# Fitting a minibinder to a DUF2267 protein

How can a binder cover exposed aromatic rings while accommodating the acidic side chains beside them? Rings favor nonpolar company, whereas carboxylates need water or polar partners. This is the problem posed by a mostly helical site on the DUF2267 domain-containing protein of Carbonactinospora thermoautotrophica.

Target sequence: MEYFDFVQRVARRTGLDFDSAEGVAVATLRTLADRLSPQEARQLLAQLPGELRGSVPVTRGVNPLDPQAFVCQVAETEHADRETAREHVQAVFTVVRETVSESEMAEVFEALGQEWTDLLGWRAKPHLG

Starting minibinder, 80 residues: SAEFQARLVVRKLKKQIRQLKRRLRRVRDRRKRRAVRKALKFARKGLRELQRALRTGRVDVRVVQEIFRIASLLYAEAMQ

Backbone model:
């Protein structure tokens, strides 16, 4: 997905202007990169618009955030309340799901775990073939 | 619009150039310094090209997007 299309989709889902939507996307992606292993984060970022990579550093460690702690960290980064940050996280993950391959998204879900289902609205991957 | 994207990329390139200049002052490693200089050279050239396009009213959206894509990849390498 092209960079402008990615940010525009986040803007539409959040009701934000373009610059604010980019900031929201970056806040969630940075927190996600911290939650994933360095290898998992690099694989994910390789399928996202390259224009965002300079804003999303890959760290050496894994910060083991659960879904609530993840949203709190995003809220702190955005200087927003948790309800607003939760909506932003959901919007960004939806656009990420539209951008990356189904197999990459499945790997992200496996890395996060089943407790993320309520936050992200994901169903367990069907084993139908 | 092409003009909206060009004006946004001009703003982004100016920010990248400022940050690359700051990094060049801190980085001592010769390979890292080369990466920063390469990113700076491209970003400055791209900035001039887009500013010229905006002045003439001849903005090609594909050129705008390509400049920003390459500048941002070089920027990411320079910041590692």
């Amino acid at each position: 997905m092209e960079y402008f299309d990615f940010v525009q989709r986040v803007a539409r889902r959040t009701g934000l202007d373009f610059d604010s939507a980019e900031g929201v996307a970056v806040a969630t992606l940075r927190t996600l990169a911290d939650r994933l292993s360095p290898q998992e984060a690099r694989q994910l970022l390789a399928q996202l618009p390259g224009e965002l990579r300079g804003s999303v550093p890959v760290t050496r460690g894994v910060n083991p955030l659960d879904p609530q702690a993840f949203v709190c960290q995003v809220a702190e980064t955005e200087h927003a309340d948790r309800e607003t940050a939760r909506e932003h996280v959901q919007a960004v993950f939806t656009v990420v799901r539209e951008t990356v391959s189904e197999s990459e998204m499945a790997e992200v879900f496996e890395a996060l775990g089943q407790e993320w289902t309520d936050l992200l609205g994901w169903r367990a991957k069907p084993h139908l073939g | 619009s092409a003009e909206f994207q060009a004006r946004l990329v001009v703003r982004k390139l100016k920010k990248q150039i400022r940050q690359l200049k700051r990094r060049l002052r801190r980085v001592r490693d010769r390979r890292k310094r080369r990466a920063v200089r390469k990113a700076l050279k491209f970003a400055r050239k791209g900035l001039r090209e887009l500013q010229r396009a905006l002045r003439t009213g001849r903005v090609d959206v594909r050129v705008v997007q390509e400049i920003f894509r390459i500048a941002s990849l070089l920027y990411a390498e320079a910041m590692q």

All structures and binding outcomes described here are computed predictions, not measurements. The binder faces the site with helices 1 and 3. Each variant mutates the current lead, initially the starting design, and is compared with it.

## Phenylalanine 4 to tyrosine, phenylalanine 68 to isoleucine, leucine 73 to asparagine

Q: What follows from changing helices 1 and 3 together?

A: The combination is computed to be strongly unfavorable, and the lead stands. Binder Phe4 had rested on target Phe18, and binder Phe68 on target Tyr3, Phe4 and Glu51; Leu73 had no regular partner. The variant cannot be placed reliably, and no single mutation can be blamed.

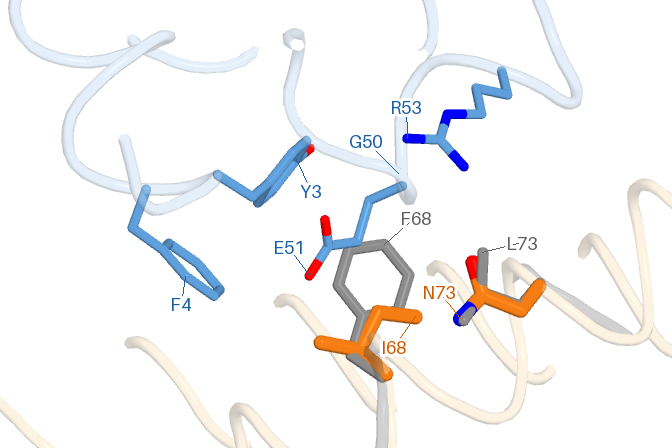
Isoleucine 68 and asparagine 73, overlaid on the earlier pose near target Tyr3, Phe4 and Glu51, with old side chains gray, new ones orange and target residues blue. Only one of the repeated predictions is pictured each time, with dashes for its possible hydrogen bonds; the text goes by what most predictions agree on, which may be fewer bonds.

## Leucine 8 to tyrosine, leucine 73 to glutamate, alanine 76 to glycine

Q: How does the binder fare with two leucines made more polar and a methyl group removed?

A: The modelled interface improves, and this becomes the current lead. Tyr8 keeps leucine's packing against target Phe4 and Phe18, while also packing on and hydrogen-bonding to target Tyr3. Glu73 finds no consistent partner, and position 76 still only grazes target Gly54. Tyr8 is the likeliest contributor, though it is not tested alone.

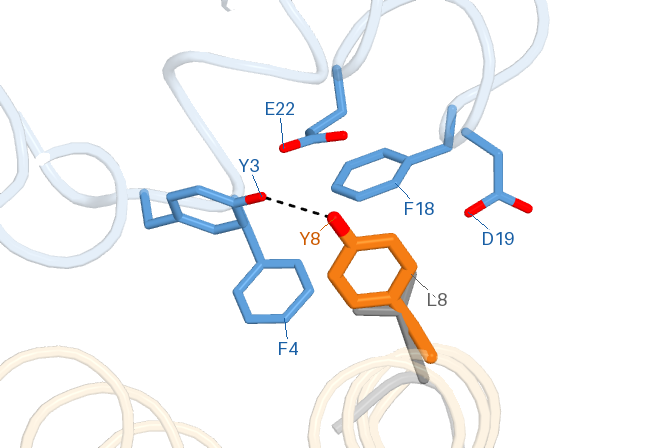
Leucine 8 to tyrosine, beside target Tyr3, Phe4 and Phe18.

## Phenylalanine 68 to leucine, arginine 69 to leucine, tyrosine 75 to methionine

Q: What do aliphatic replacements do to helix 3?

A: They are computed to be unfavorable and are dropped. Leu68 keeps phenylalanine's partners, Leu69 adds target Gly50 to its Glu51 contact, and binder Ser72 gains a hydrogen bond to Glu51's backbone. However, Met75 only brushes target Gly54, where tyrosine packed, and binder Val9 and Gln65 lose packing on target Phe4 and Glu2, respectively. These losses may outweigh the gains.

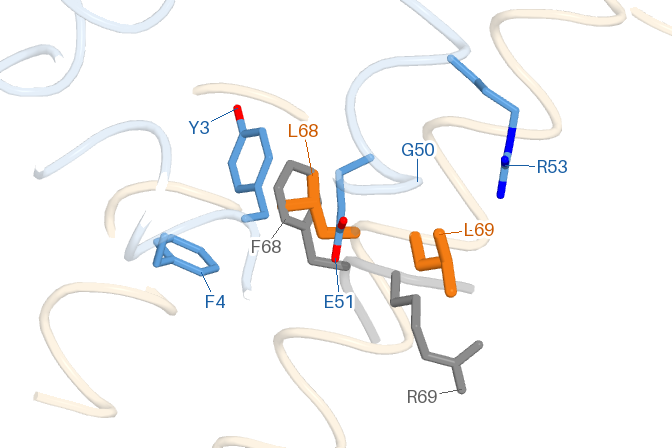
Leucines replacing phenylalanine 68 and arginine 69, near target Tyr3, Phe4, Gly50 and Glu51.

## Phenylalanine 4 to isoleucine

Q: What happens when a branched chain replaces this helix 1 ring?

A: The modelled interface deteriorates, so phenylalanine stays. Isoleucine loses the contact with target Phe18, and binder Val9 slips off target Phe4. The ring probably supplies reach and a flat packing face.

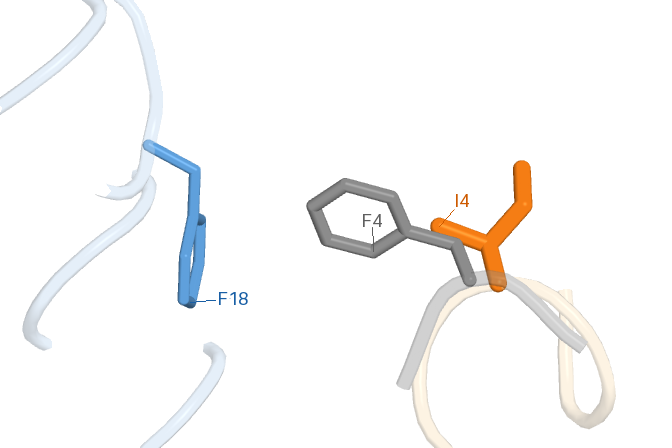
Phenylalanine 4 to isoleucine, beside target Phe18.

## Tyrosine 8 to histidine

Q: How does a smaller, nitrogen-containing ring fare here in helix 1?

A: It is computed to be strongly favorable, giving a new lead. His8 gives up target Tyr3 but still packs on Phe4 and Phe18, and now hydrogen-bonds to target Asp19 and Glu22. Imidazole seems to suit this boundary, offering its face to the aromatics and its nitrogens to the acids.

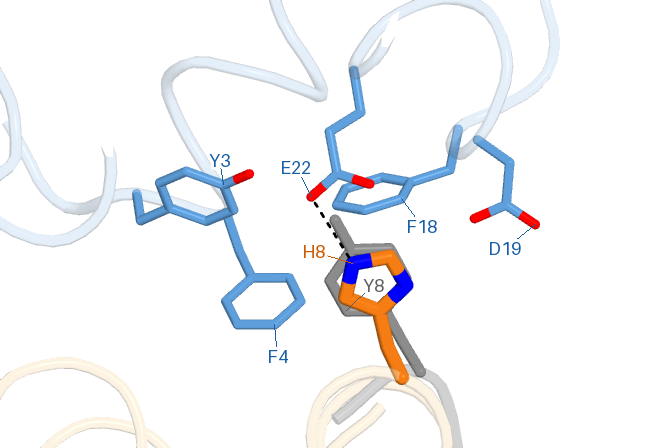
Tyrosine 8 to histidine, among target Tyr3, Phe4, Phe18, Asp19 and Glu22.

## Lysine 12 to glutamate

Q: What does reversing this helix 1 charge do?

A: The modelled interface deteriorates sharply, and the mutation is discarded. Lys12 had formed a salt bridge with target Glu22; with glutamate, no dependable binding pose emerges. Repulsion between carboxylates is a plausible cause.

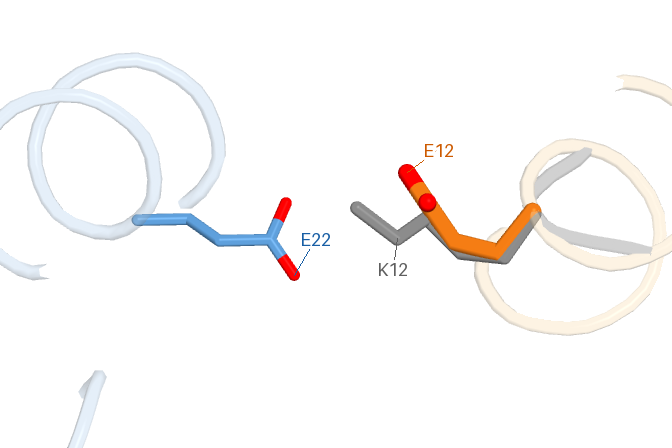
Lysine 12 to glutamate, overlaid on the earlier pose beside target Glu22.

## Valine 9 to methionine

Q: What comes of a longer hydrophobic side chain at this helix 1 position?

A: The result is computed to be highly unfavorable, so valine remains. Met9 packs on target Phe4 as valine did, but binder Phe68 loses that same ring. The longer chain may crowd a shared packing site.

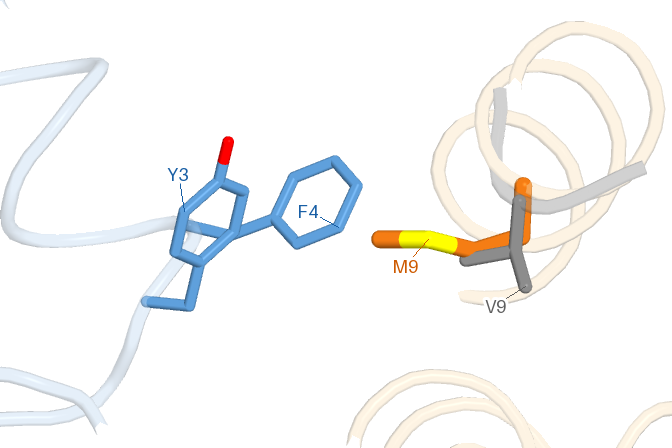
Valine 9 to methionine, near target Tyr3 and Phe4.

## Phenylalanine 4 to leucine, glutamine 5 to leucine, glutamate 73 to glutamine

Q: How do paired leucines in helix 1 combine with a neutralized charge in helix 3?

A: The modelled interface deteriorates greatly, and none is kept. Leu4 loses target Phe18, and Gln73 lacks the salt bridge to target Arg53 that Glu73 makes in the current lead. Leu5 still packs on target Phe4, which gains binder Gln65 but loses His8. Any of these losses could contribute.

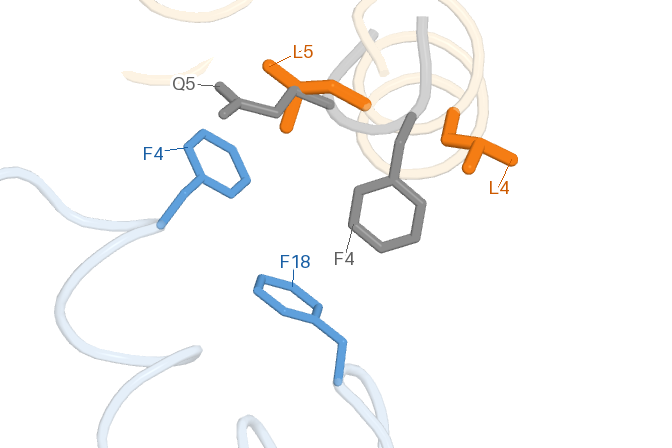
Leucines replacing phenylalanine 4 and glutamine 5, near target Phe4 and Phe18.

## Arginine 11 to lysine

Q: What does exchanging one cation for another do in helix 1?

A: The modelled interface is essentially unchanged, and arginine stays. Lysine preserves the salt bridge to target Asp19, suggesting that either positive group serves.

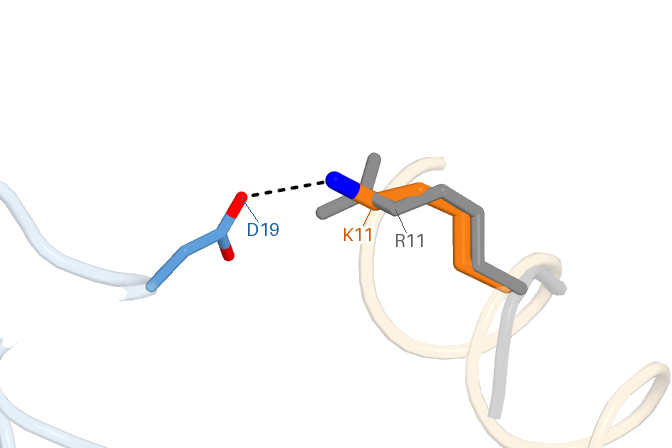
Arginine 11 to lysine, beside target Asp19.

## Serine 72 to arginine

Q: How does a long, charged residue fare at this helix 3 position?

A: It is computed to be unfavorable and is set aside. Arg72 keeps serine's packing on target Glu51 and adds hydrogen bonds to that residue's backbone and to target Ser55. Yet binder Arg69 loses Glu51, so the added bulk may displace a neighbor.

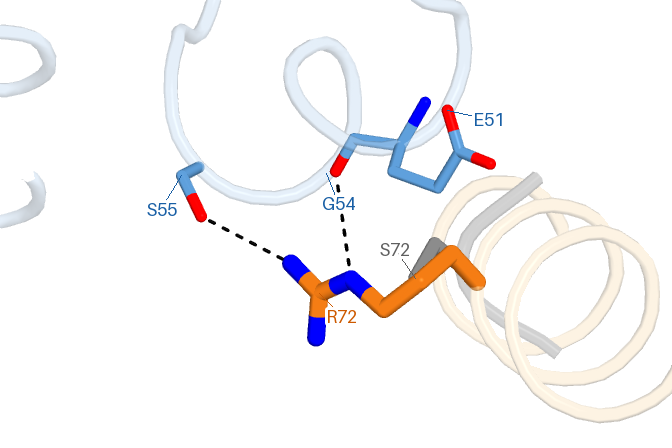
Serine 72 to arginine, near target Glu51, Gly54 and Ser55.

## Glutamine 16 to arginine

Q: What does a positive charge farther along helix 1 do?

A: The modelled interface improves, and the variant becomes the current lead. Gln16 had no lasting contact, and Arg16 only skims target Glu51, Gly54 and Ser55. Such light contact explains little, though longer-range attraction to the acidic surface may help.

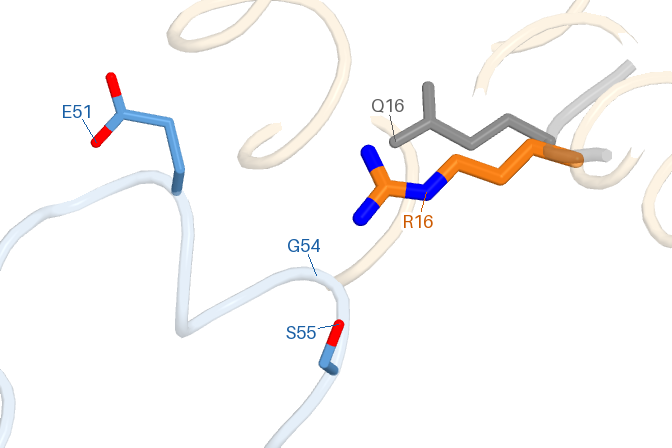
Glutamine 16 to arginine, near target Glu51, Gly54 and Ser55.

## Phenylalanine 42 to valine

Q: What follows from removing a ring in helix 2?

A: The mutation is computed to be roughly neutral and is not adopted. Neither residue makes sustained contact with the target, which probably explains the indifference.

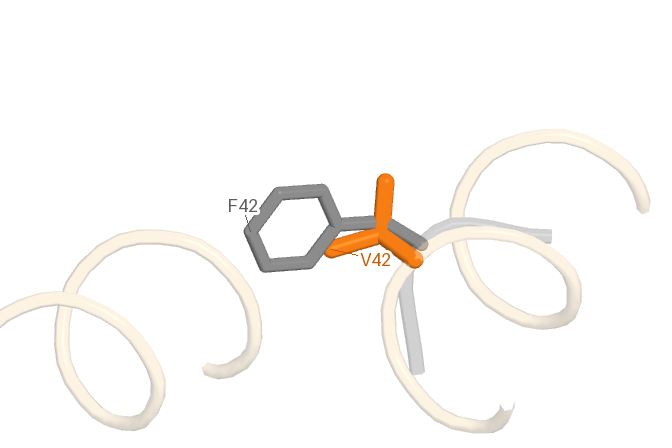
Phenylalanine 42 to valine, with no target residue close enough to draw.

## Phenylalanine 4 to tyrosine, valine 9 to isoleucine, lysine 12 to glutamine

Q: How do these changes along helix 1 add up?

A: Together they are computed to be very unfavorable, and the lead holds. Tyr4 loses target Phe18, Ile9 retains target Phe4, and Gln12 hydrogen-bonds to target Glu22 in place of lysine's packing and salt bridge. Their separate effects cannot be untangled.

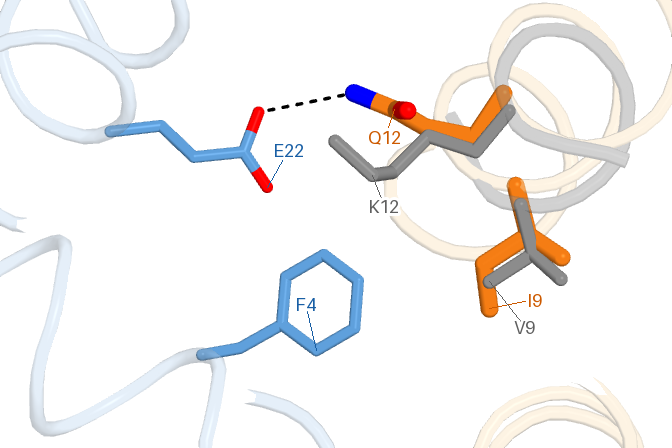
Valine 9 to isoleucine and lysine 12 to glutamine, near target Phe4 and Glu22.

## Serine 72 to threonine

Q: What does an extra methyl group do here in helix 3?

A: The modelled interface deteriorates markedly, so serine stays. Thr72 still packs on target Glu51, but binder Tyr75 loses target Gly54. As with arginine, a larger residue costs a neighbor its contact, suggesting that space is tight.

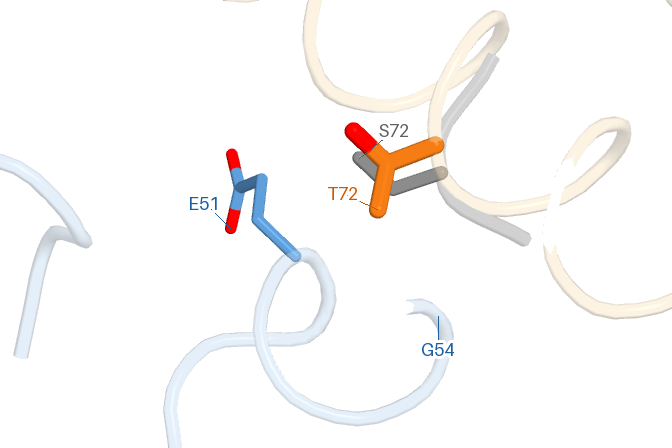
Serine 72 to threonine, near target Glu51 and Gly54.

## Glycine 76 to alanine

Q: What happens when this helix 3 position regains its original residue?

A: The modelled interface is about the same, and glycine is retained. Alanine packs on target Arg53, whereas glycine only grazed Arg53 and Gly54. This suggests that glycine contributed little to the earlier gain it accompanied.

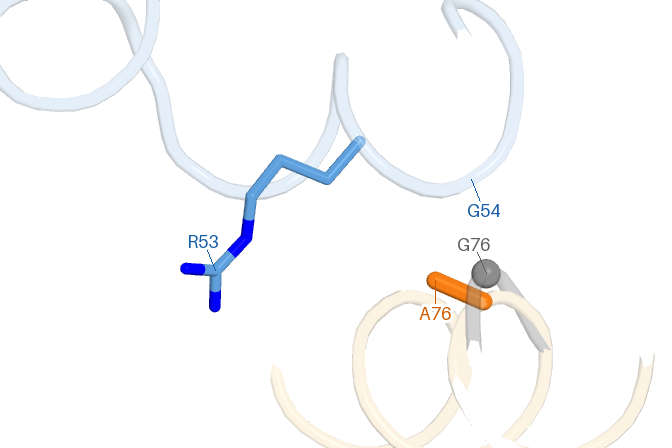
Glycine 76 to alanine, near target Arg53 and Gly54.

## Valine 36 to alanine

Q: What comes of trimming this helix 2 side chain?

A: The effect is computed to be negligible, and the lead is unchanged. Position 36 has no persistent target contact before or after, so there is apparently little to disturb.

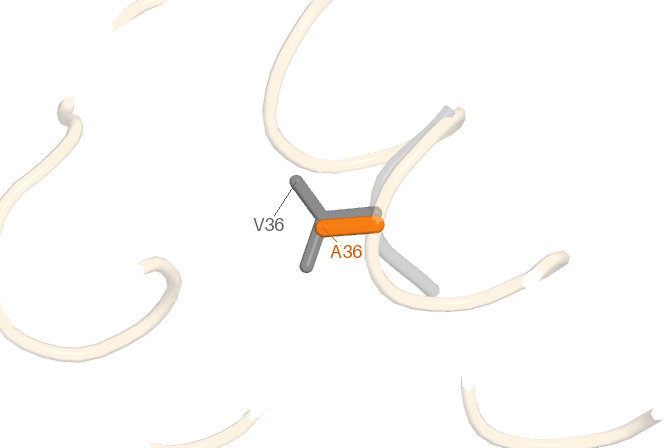
Valine 36 to alanine, with no target residue close enough to draw.

## Lysine 12 to asparagine

Q: How does a short, neutral amide fare at this helix 1 position?

A: The modelled interface holds roughly level, and lysine stays. Asn12 loses both the packing and the salt bridge with target Glu22, so these appear dispensable. Glutamate's penalty therefore more likely reflects repulsion than the missing bridge.

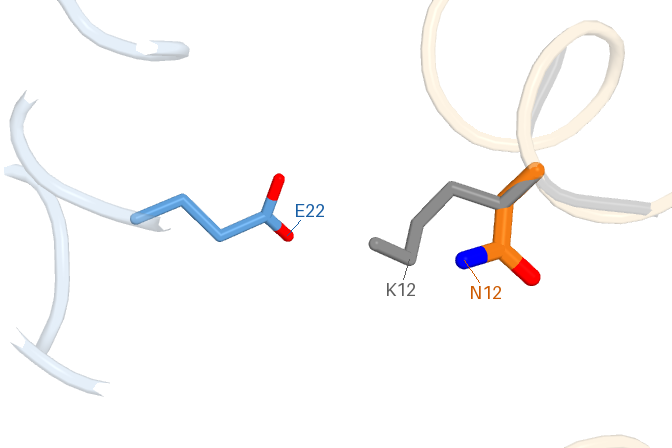
Lysine 12 to asparagine, beside target Glu22.

## The resulting design

The best design carries leucine 8 to histidine, glutamine 16 to arginine, leucine 73 to glutamate and alanine 76 to glycine. Its modelled interface is confidently placed and greatly improved over the start.

Final sequence: SAEFQARHVVRKLKKRIRQLKRRLRRVRDRRKRRAVRKALKFARKGLRELQRALRTGRVDVRVVQEIFRIASELYGEAMQ

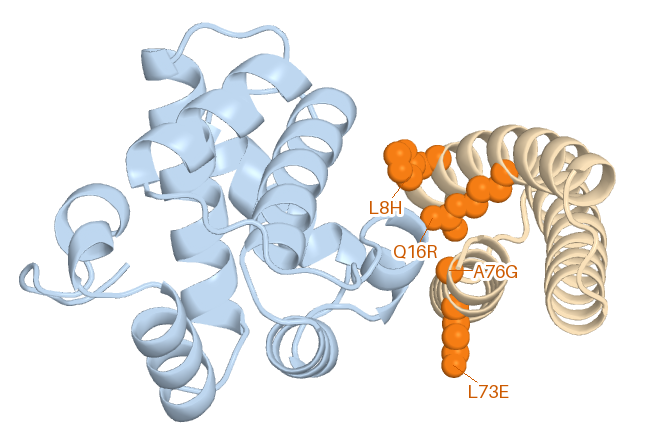
The final complex, with the target pale blue, the binder pale orange and side chains differing from the start as orange spheres.

## What this target wants

The predictions favor histidine at binder position 8, packing on target Phe4 and Phe18 while hydrogen-bonding to Asp19 and Glu22. Around it, they favor phenylalanine at position 4 against target Phe18, and compact valine at 9, alongside Gln5, against target Phe4. On helix 3, binder Phe68 covers target Tyr3, Phe4 and Glu51, Arg69 and a small Ser72 meet Glu51, Gln65 meets Glu2, and Tyr75 rests on Gly54. Of these helix 3 residues, only Ser72 is tested alone.

Along helix 1, the predictions favor arginine at 16 and accept arginine or lysine at 11, and lysine or asparagine at 12. They disfavor a negative charge at 12, replacement of the position 4 phenylalanine, and added bulk at 9 or 72, where larger residues appear to cost other binder residues their contacts.